Engineer: The target is a RelE/ParE family toxin from a type II toxin-antitoxin system of Nitrobacteraceae, possibly just one domain of it. The binder is an antibody Fv.

Target: MQLRYSRYVRSDLDTIWDTIAPHGVFTADAWLDKIEARFAQLLQFPYSAPIHSEIAANARALVVERWLVIYSVTSDSVDIIRVVDGARDLSRLDLPTD

Starting design: VH: EVQLVESGGGLVQPGGSLRLSCAASGFFIIMYTIHWVRQAPGKGLEWVASIIPDEDETSYADSVKGRFTISADTSKNTAYLQMNSLRAEDTAVYYCARERASGKYPKIDYWGQGTLVTVSS VL: DIQMTQSPSSLSASVGDRVTITCRASQSIGNNLAWYQQKPGKAPKLLIYSASILQSGVPSRFSGSRSGTDFTLTISSLQPEDFATYYCQQFDSSTLLKATFGQGTKVEIK

Structure prediction before any mutation:
């Protein structure tokens, strides 16, 4: 089971960092570390978060405090699709076409 | 805990080849930029090569371009440095190190312990 | 290409001294500069990034500053454990992954 990222994830993580960094660069780094630790949990328990078919077929969403990890599961991977603010309107997210 | 462990160093003749490995634990290399940095005996640090694994983007120092190839296998959480056409000047301790790929304040915050490559007849 | 000129190449100082090490970039790099400490036989350790931000766990006697293309690492009161070689390192603003190091400054305790 391997971890994959959509083309949006790097920019999403940059946005999260930028949002937090005015309150402390160490705090921003710590939040990225927390999110990364939850990816490790998803590799161990890929189906642990609820399905959100309103976002995309087979999409799942994991809550990490104020952030939402949108992902899908294949036979050999956990595909991280987006990492966004949990208050955001999920119906308006751009998604990878692949 | 974050760790980087280099392996594959050793003694090799000029013109030979070696493949170095950088095994990562405590983090996923797909989230980071991975660097190879070398240090010749009694000398300073010299950047060698870098890779962004999720974009498969690479960059090389002029001194190694065309001879060395950096690569990554995210399923094994491991980066590699294939070194061909080795020269005596390539003798060094080779470190791998991670740079956080996200954020506006780049930093190389963790380094491996290094692996020694000796190129000698 | 960006060249980093680090000075001095070595210095001797006593415990308690204020030590200053300088790096000059050949062109503007903004704040994209880090400082590292390396002890013999060990890997480098990050001290400061973004010119002036102290890495977590690094003693507050270390500080960094920038004036244009000149960057300074200061140790306000040298301690015995600060005997090491110090390197500056820039991140290329064209950023295609380059990381250029200064030639190093060896700090010796008298």
């Amino acid at each position: 089971m391997q971890l994959r990222y959509s083309r949006y994830v790097r920019s999403d993580l940059d946005t999260i960092w930028d949002t937090i960094a005015p309150h402390g660069v160490f705090t921003a780094d710590a939040w990225l570390d927390k999110i990364e630790a939850r990816f490790a949990q998803l590799l161990q328990f890929p189906y642990s978060a609820p399905i959100h078919s309103e976002i995309a077929a087979n999409a799942r969403a994991l809550v990490v405090e104020r952030w939402l990890v949108i992902y899908s599961v294949t036979s050999d991977s956990v595909d991280i699709i987006r990492v966004v603010d949990g208050a955001r309107d999920l119906s308006r997210l751009d998604l990878p076409t692949d | 805990e974050v760790q980087l462990v280099e392996s594959g160093g050793g003694l090799v003749q000029p013109g030979g080849s070696l493949r170095l490995s950088c095994a990562a634990s405590g983090f996923f290399i797909i989230m980071y930029t991975i660097h190879w940095v070398r240090q010749a005996p009694g000398k300073g640090l010299e950047w060698v090569a870098s890779i962004i694994p999720d974009e498969d983007e690479t960059s090389y120092a002029d001194s190694v371009k065309g001879r060395f190839t950096i690569s990554a296998d995210t399923s094994k959480n491991t980066a590699y440095l294939q070194m061909n056409s080795l020269r005596a000047e390539d003798t060094a301790v080779y470190y791998c190190a991670r740079e956080r790929a996200s954020g506006k304040y780049p930093k190389i915050d963790y380094w491996g312990q290094g692996t020694l490559v000796t190129v000698s007849s | 290409d960006i060249q980093m000129t680090q000075s001095p190449s070595s210095l001797s100082a006593s415990v308690g001294d204020r030590v200053t090490i300088t790096c000059r970039a050949s062109q503007s790099i903004g704040n994209n500069l880090a400082w590292y400490q390396q002890k013999p036989g060990k890997a480098p350790k990050l001290l400061i990034y973004s010119a002036s931000i102290l890495q977590s766990g690094v003693p507050s006697r270390f500080s960094g500053s920038r004036s244009g293309t000149d960057f300074t690492l200061t140790i306000s009161s040298l301690q015995p454990e600060d005997f090491a070689t110090y390197y500056c390192q820039q991140f290329d603003s064209s950023t295609l992954l380059k990381a250029t190091f200064g030639q190093g400054t060896k700090v010796e305790i008298k």

Where is the site?

Analyst: It covers a mostly helical face and a short N-terminal strand. Every structure and outcome here is predicted by a model, and none is measured. Numbering runs sequentially along each chain; binder residues carry VH or VL, and the rest are the target's.

At the start, VH Phe28 lies against Leu3, Glu36, Phe39, Ala40 and Leu43. Acidic residues in CDR-H2 pair with Arg10, while basic ones in CDR-H3 meet Asp18, Asp29 and Asp33. Each trial alters the best design so far, the template, and is compared with it.

Engineer: What does VH Glu55Asp do?

Analyst: It is level by the score, so the template stays. The CDR-H2 glutamate forms a salt bridge with Arg10, whereas the shorter aspartate has no lasting contact. That bridge appears dispensable.

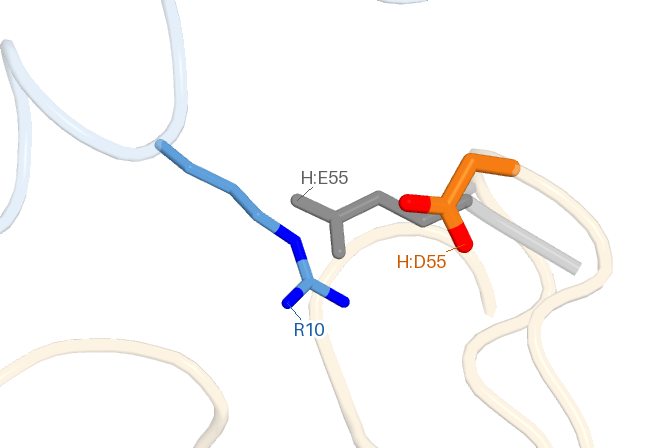
VH Glu55Asp beside target Arg10, with the old side chain gray, the new one orange and the target's residues blue. These views use one predicted model apiece and draw its polar contacts as dashes; the text goes by what most predictions agree on, which may be fewer bonds.

Engineer: And VH Gly103Glu, in CDR-H3?

Analyst: That swap is inferior by the score and is dropped. The backbone hydrogen bond to Asp14 survives, but the new carboxylate sits near that aspartate and probably repels it. Several contacts elsewhere disappear, including VH Phe28's packing against Glu36.

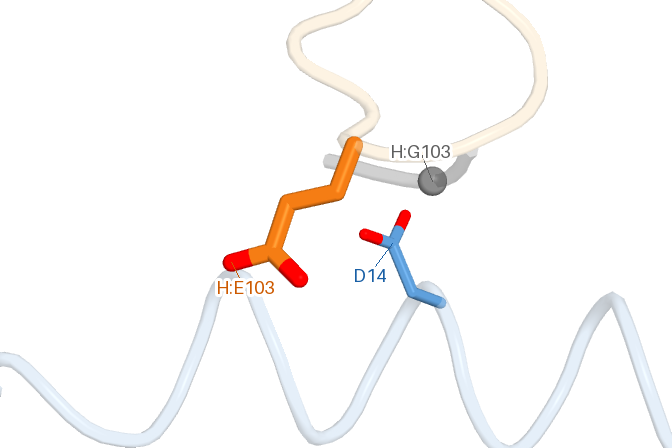
VH Gly103Glu near target Asp14, with the old binder laid onto the new pose.

Engineer: How about VH Ile30Phe/Ala101Tyr/Ser102Pro/Lys107Arg?

Analyst: The combination is superior by the score and becomes the template. In CDR-H1, VH Ile30 touches only Tyr5; the larger phenylalanine also reaches Val9 and Arg10, with a backbone hydrogen bond to the latter. VH Tyr101, like the alanine, only grazes Arg10 and Asp14. VH Pro102 gives up the serine's contacts with Leu13 and Asp14, and VH Arg107 keeps the salt bridge to Asp29. The added packing may help, but no swap is tested alone here.

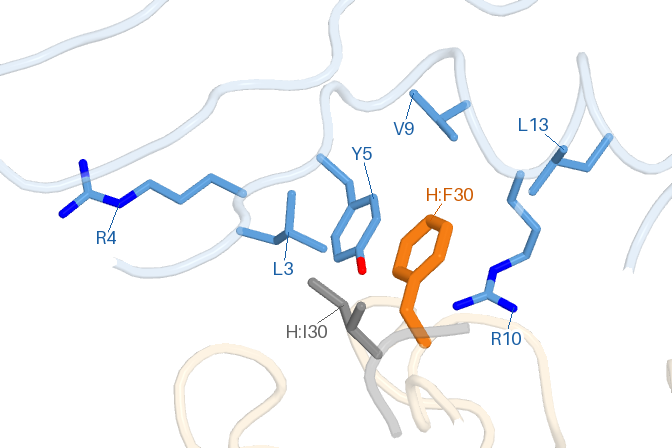
VH Ile30Phe among target residues including Tyr5, Val9 and Arg10.

Engineer: What comes of VH Phe27Tyr/Tyr32Glu/Tyr101Val?

Analyst: By the score it is far inferior, and the template stands. VH Tyr32 hydrogen-bonds to Glu36, and glutamate replaces that bond with neighbouring negative charges. VH Phe28 loses its hold on Glu36 too. VH residue 27 contributes little contact in either form, while VH Val101 rests against Arg10. Repulsion is a plausible cause, though the swaps cannot be separated.

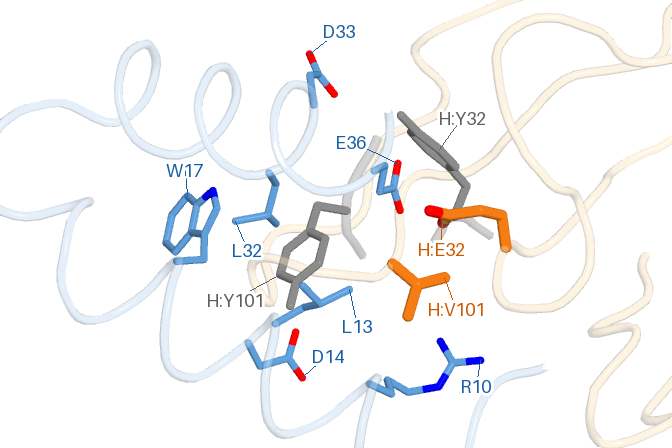
VH Tyr101Val and VH Tyr32Glu with target residues including Arg10, Asp14 and Glu36.

Engineer: What about VH Lys104Arg?

Analyst: The score is essentially unchanged, so lysine stays. Either side chain lies against Trp17 and pairs with Asp18, so in this template they seem to do the same job.

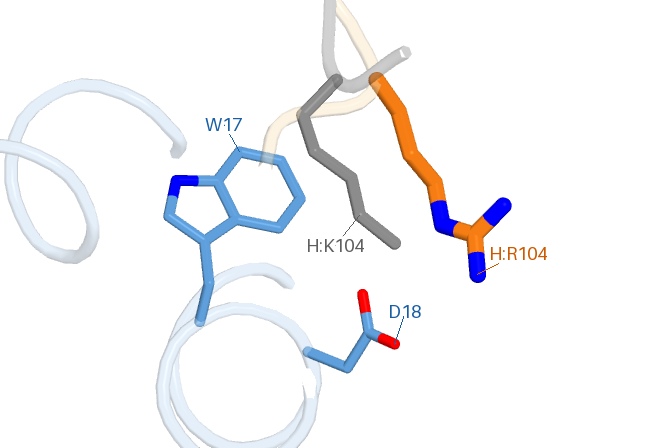
VH Lys104Arg beside target Trp17 and Asp18.

Engineer: And VL Ile53Val, in CDR-L2?

Analyst: It ties with the template and is not kept. Neither residue touches the target consistently, so removing a methyl group probably changes little at the interface.

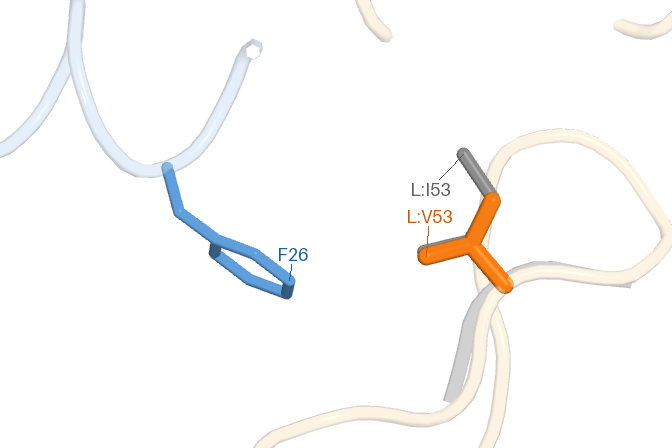
VL Ile53Val near target Phe26.

Engineer: How does VH Arg100Ala fare?

Analyst: Alanine is inferior by the score, so arginine remains. The arginine bridges to both Asp29 and Asp33, and also lies along Asp29 and hydrogen-bonds to its backbone. Alanine offers none of this, which suggests that the acidic pair needs a positive partner.

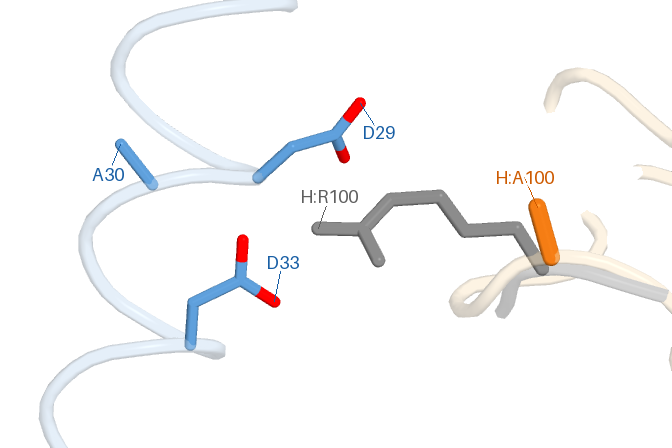
VH Arg100Ala with target Asp29, Ala30 and Asp33.

Engineer: What happens with VH Tyr32His?

Analyst: It is superior by the score and is carried forward. The local contacts don't explain why, since the hydrogen bond to Glu36 fades to a glancing touch. Elsewhere, VH Phe30 lets go of Val9 and Arg10, VH Met31 and VH Tyr101 pick up Arg10, and VH Pro102 meets Trp17. The smaller ring may let the loops settle differently.

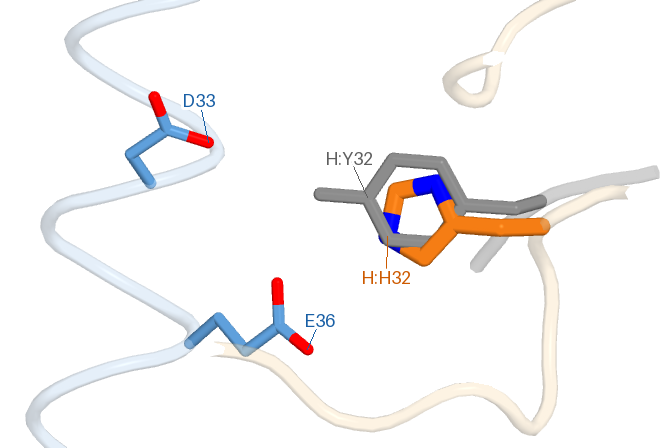
VH Tyr32His near target Asp33 and Glu36.

Engineer: And the framework swap VL Tyr49Ser?

Analyst: That comes out about even, leaving the template as it is. Serine loses the tyrosine's contact with Val25, while VL Ile53 replaces VL Ser56 against Phe26. This part of the interface seems tolerant.

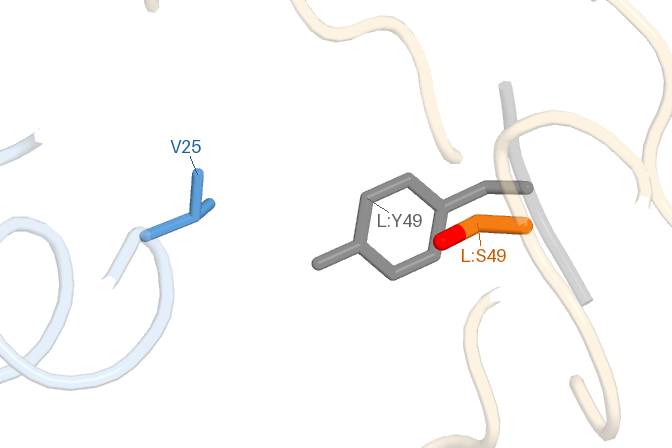
VL Tyr49Ser beside target Val25.

Engineer: What does VH Arg107Lys do?

Analyst: Going back to lysine is inferior by the score, and arginine is retained. Both form a salt bridge with Asp29, so the contacts leave the difference unexplained. Arginine's broader guanidinium group may offer better geometry.

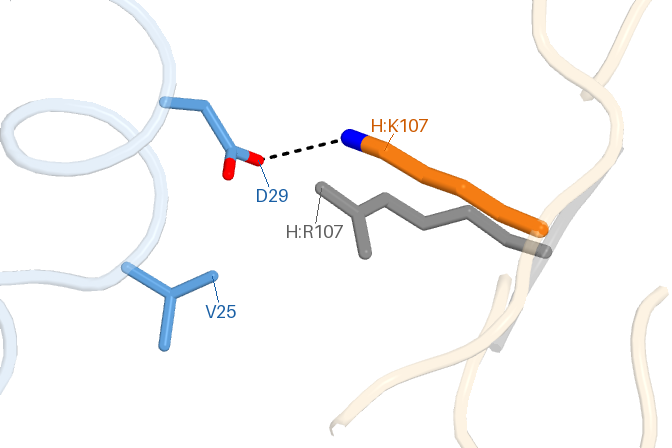
VH Arg107Lys with target Val25 and Asp29.

Engineer: How does VH Lys104Arg do on the current template?

Analyst: This time it is superior by the score and joins the template. Lysine contacts Trp17 and Asp18; arginine now lies against Asp14, Trp17 and Asp18 and bridges to both acids. The template differs from the earlier attempt only by VH His32, so a change in one loop appears to alter what another can reach.

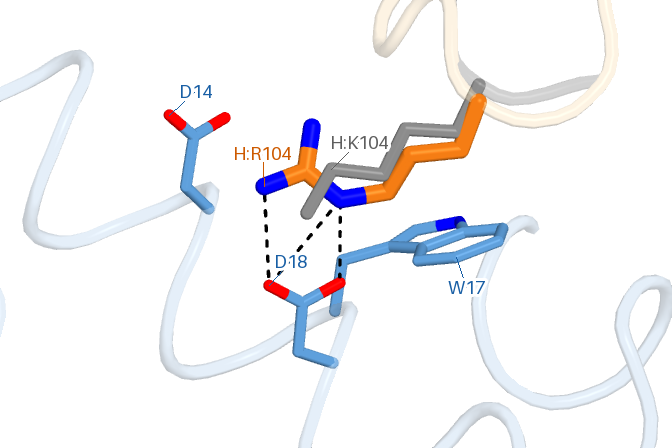
VH Lys104Arg with target Asp14, Trp17 and Asp18.

Engineer: What about VH Glu55Asp/Tyr105Ile together with VL Ile53Val?

Analyst: The set is inferior by the score and is discarded. VH Tyr105 covers Trp17 and Val25, but isoleucine keeps only Trp17. Arg10 loses its salt bridge with VH residue 55 and its contacts with VH Met31 and VH Tyr101. VL Val53 still has no stable partner. The other two swaps are neutral alone on earlier templates, which casts suspicion on VH Tyr105Ile without isolating it.

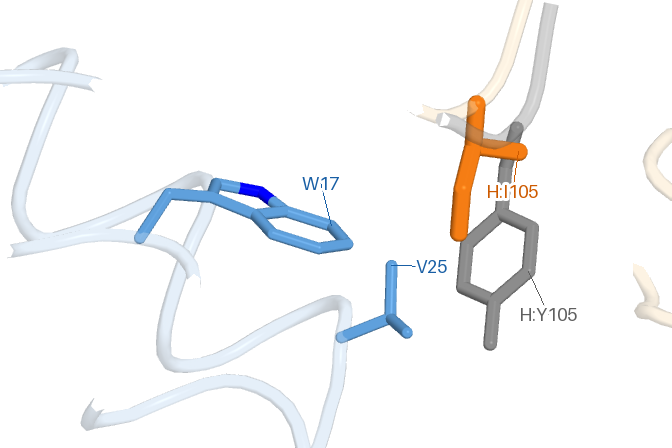
VH Tyr105Ile beside target Trp17 and Val25.

Engineer: And VH Phe28Arg/Arg104Gly with VL Ser56Gln?

Analyst: This trial is far inferior by the score, and nothing is kept. Of VH Phe28's partners, arginine retains only Leu3, losing Glu36, Phe39, Ala40 and Leu43. A charged group probably suits that largely hydrophobic patch poorly. VH Gly104 forfeits the bridges to Asp14 and Asp18 and merely brushes Trp17, while VL Gln56 touches Phe26 as serine does. Either VH swap could account for much of the drop.

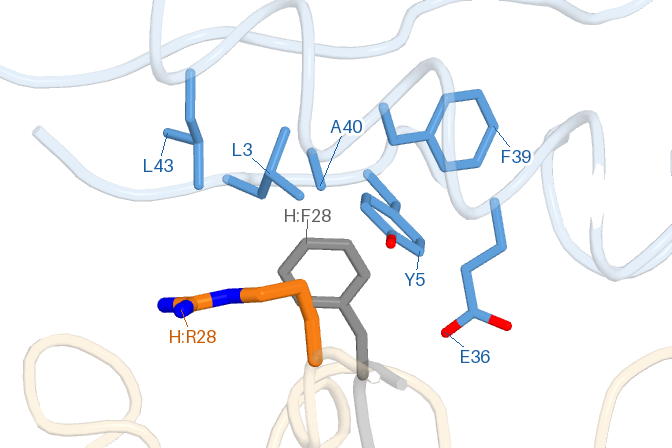
VH Phe28Arg among target residues including Leu3, Glu36, Phe39, Ala40 and Leu43.

Engineer: What comes of VH Glu55Asp/Arg100Lys/Tyr105Ile?

Analyst: It is superior by the score, making a new template. The pose shifts, and VH Ile105 adds Phe26 and Asp29 to the tyrosine's partners, Trp17 and Val25. VH Lys100 keeps the bridges to Asp29 and Asp33, though not arginine's other contacts. VH Asp55 lets go of Arg10, while VH Phe30 regains Val9 and Arg10.

Two of these swaps also appear in an inferior set, so their value seems to depend on context. Lysine may permit a pose that suits isoleucine, but it is never tested alone.

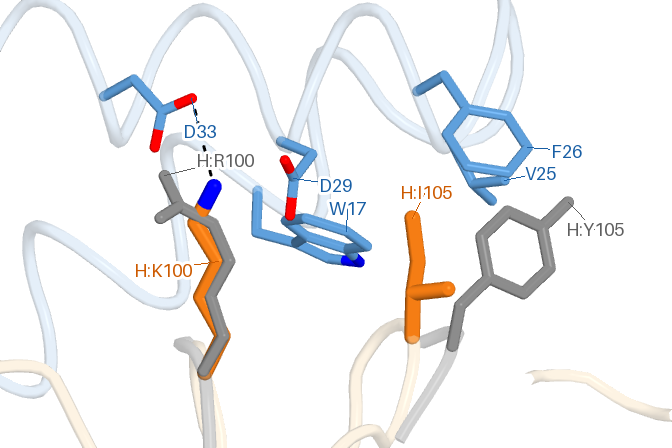
VH Tyr105Ile and VH Arg100Lys with target Trp17, Val25, Phe26, Asp29 and Asp33, the old binder laid onto the new pose.

Engineer: How about VH Ile52Thr/Tyr101Lys/Arg104Tyr?

Analyst: By the score that is far inferior, so the template holds. In the shifted pose, VH Tyr101 nestles against Asp29, Leu32 and Asp33, with hydrogen bonds to Leu32, Asp33 and Glu36. Lysine loses all of that and only skims Arg10. VH Tyr104 cannot keep arginine's salt bridge to Asp14 and scarcely meets Trp17. VH residue 52 stays marginal, so the CDR-H3 losses are the likelier causes.

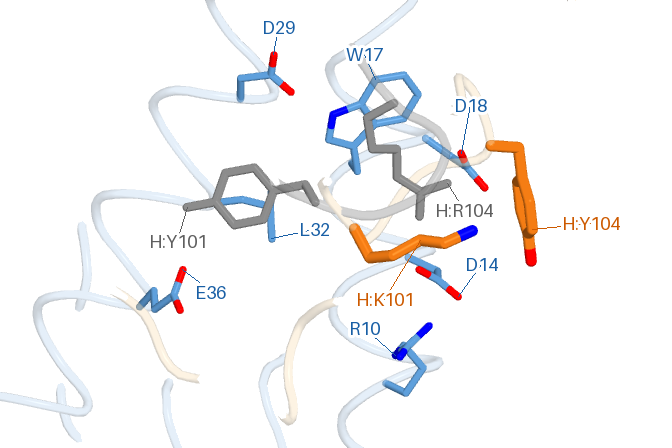
VH Tyr101Lys and VH Arg104Tyr with target residues including Asp14, Trp17, Asp29, Leu32 and Glu36.

Engineer: What does VH Phe28Leu/Phe30Lys/Ile105Leu/Arg107Ser do?

Analyst: It is far inferior by the score and is set aside. The prediction cannot place the binder reliably, so its new contacts are unknown. The swaps remove the rings facing Leu3, Phe39, Tyr5 and Val9, reshape the side chain against Trp17, and remove a charge paired with Asp29. Their individual costs can't be told apart.

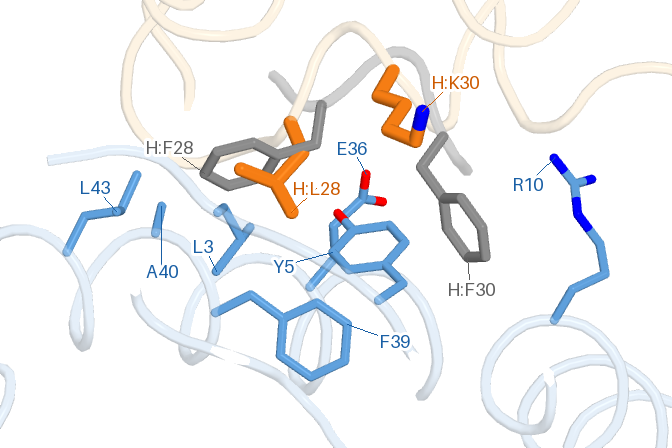
VH Phe28Leu and VH Phe30Lys with target residues including Leu3, Tyr5, Arg10 and Phe39.

Engineer: Which design is best overall?

Analyst: The one carrying VH Ile30Phe/Tyr32His/Glu55Asp/Arg100Lys/Ala101Tyr/Ser102Pro/Lys104Arg/Tyr105Ile/Lys107Arg, with VL unchanged. It is far superior to the start by the score, and its interface is predicted with confidence.

Final design: VH: EVQLVESGGGLVQPGGSLRLSCAASGFFIFMHTIHWVRQAPGKGLEWVASIIPDDDETSYADSVKGRFTISADTSKNTAYLQMNSLRAEDTAVYYCAREKYPGRIPRIDYWGQGTLVTVSS VL: DIQMTQSPSSLSASVGDRVTITCRASQSIGNNLAWYQQKPGKAPKLLIYSASILQSGVPSRFSGSRSGTDFTLTISSLQPEDFATYYCQQFDSSTLLKATFGQGTKVEIK

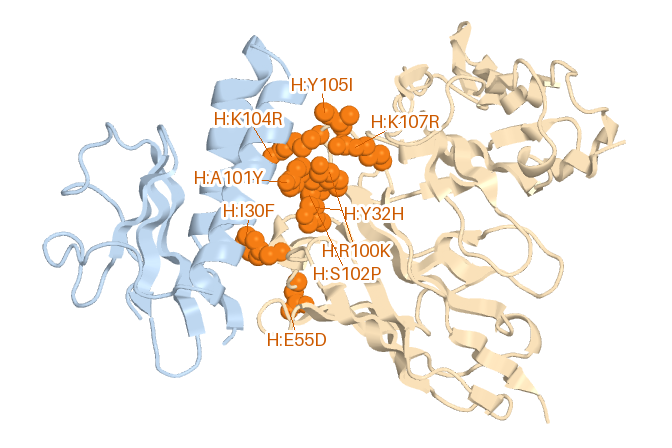
The whole final complex, with the target pale blue, the binder pale orange and the side chains that differ from the start as orange spheres.

Engineer: So what does this target want from a binder?

Analyst: The predictions favor hydrophobic packing from CDR-H1: VH Phe28 against Leu3, Phe39, Ala40 and Leu43, and VH Phe30 across Tyr5, Val9, Arg10 and Leu13, with VH Met31 alongside. Next to Glu36, they prefer VH His32 to tyrosine.

From CDR-H3 they favor positive charges facing the target's acids: VH Lys100 or VH Arg100 for Asp29 and Asp33, VH Arg104 for Asp14, and VH Arg107 for Asp29. In the final pose, VH Tyr101 supplies a ring and hydrogen bonds around Leu32 and Asp33, and the aliphatic VH Ile105 covers Trp17, Val25 and Phe26. VH residue 55 and VL residues 49 and 53 appear more forgiving.

The predictions argue against placing acids near Asp14 or Glu36, stripping CDR-H3 of its positive charges, and combinations that remove the rings at VH positions 28, 30 or 101.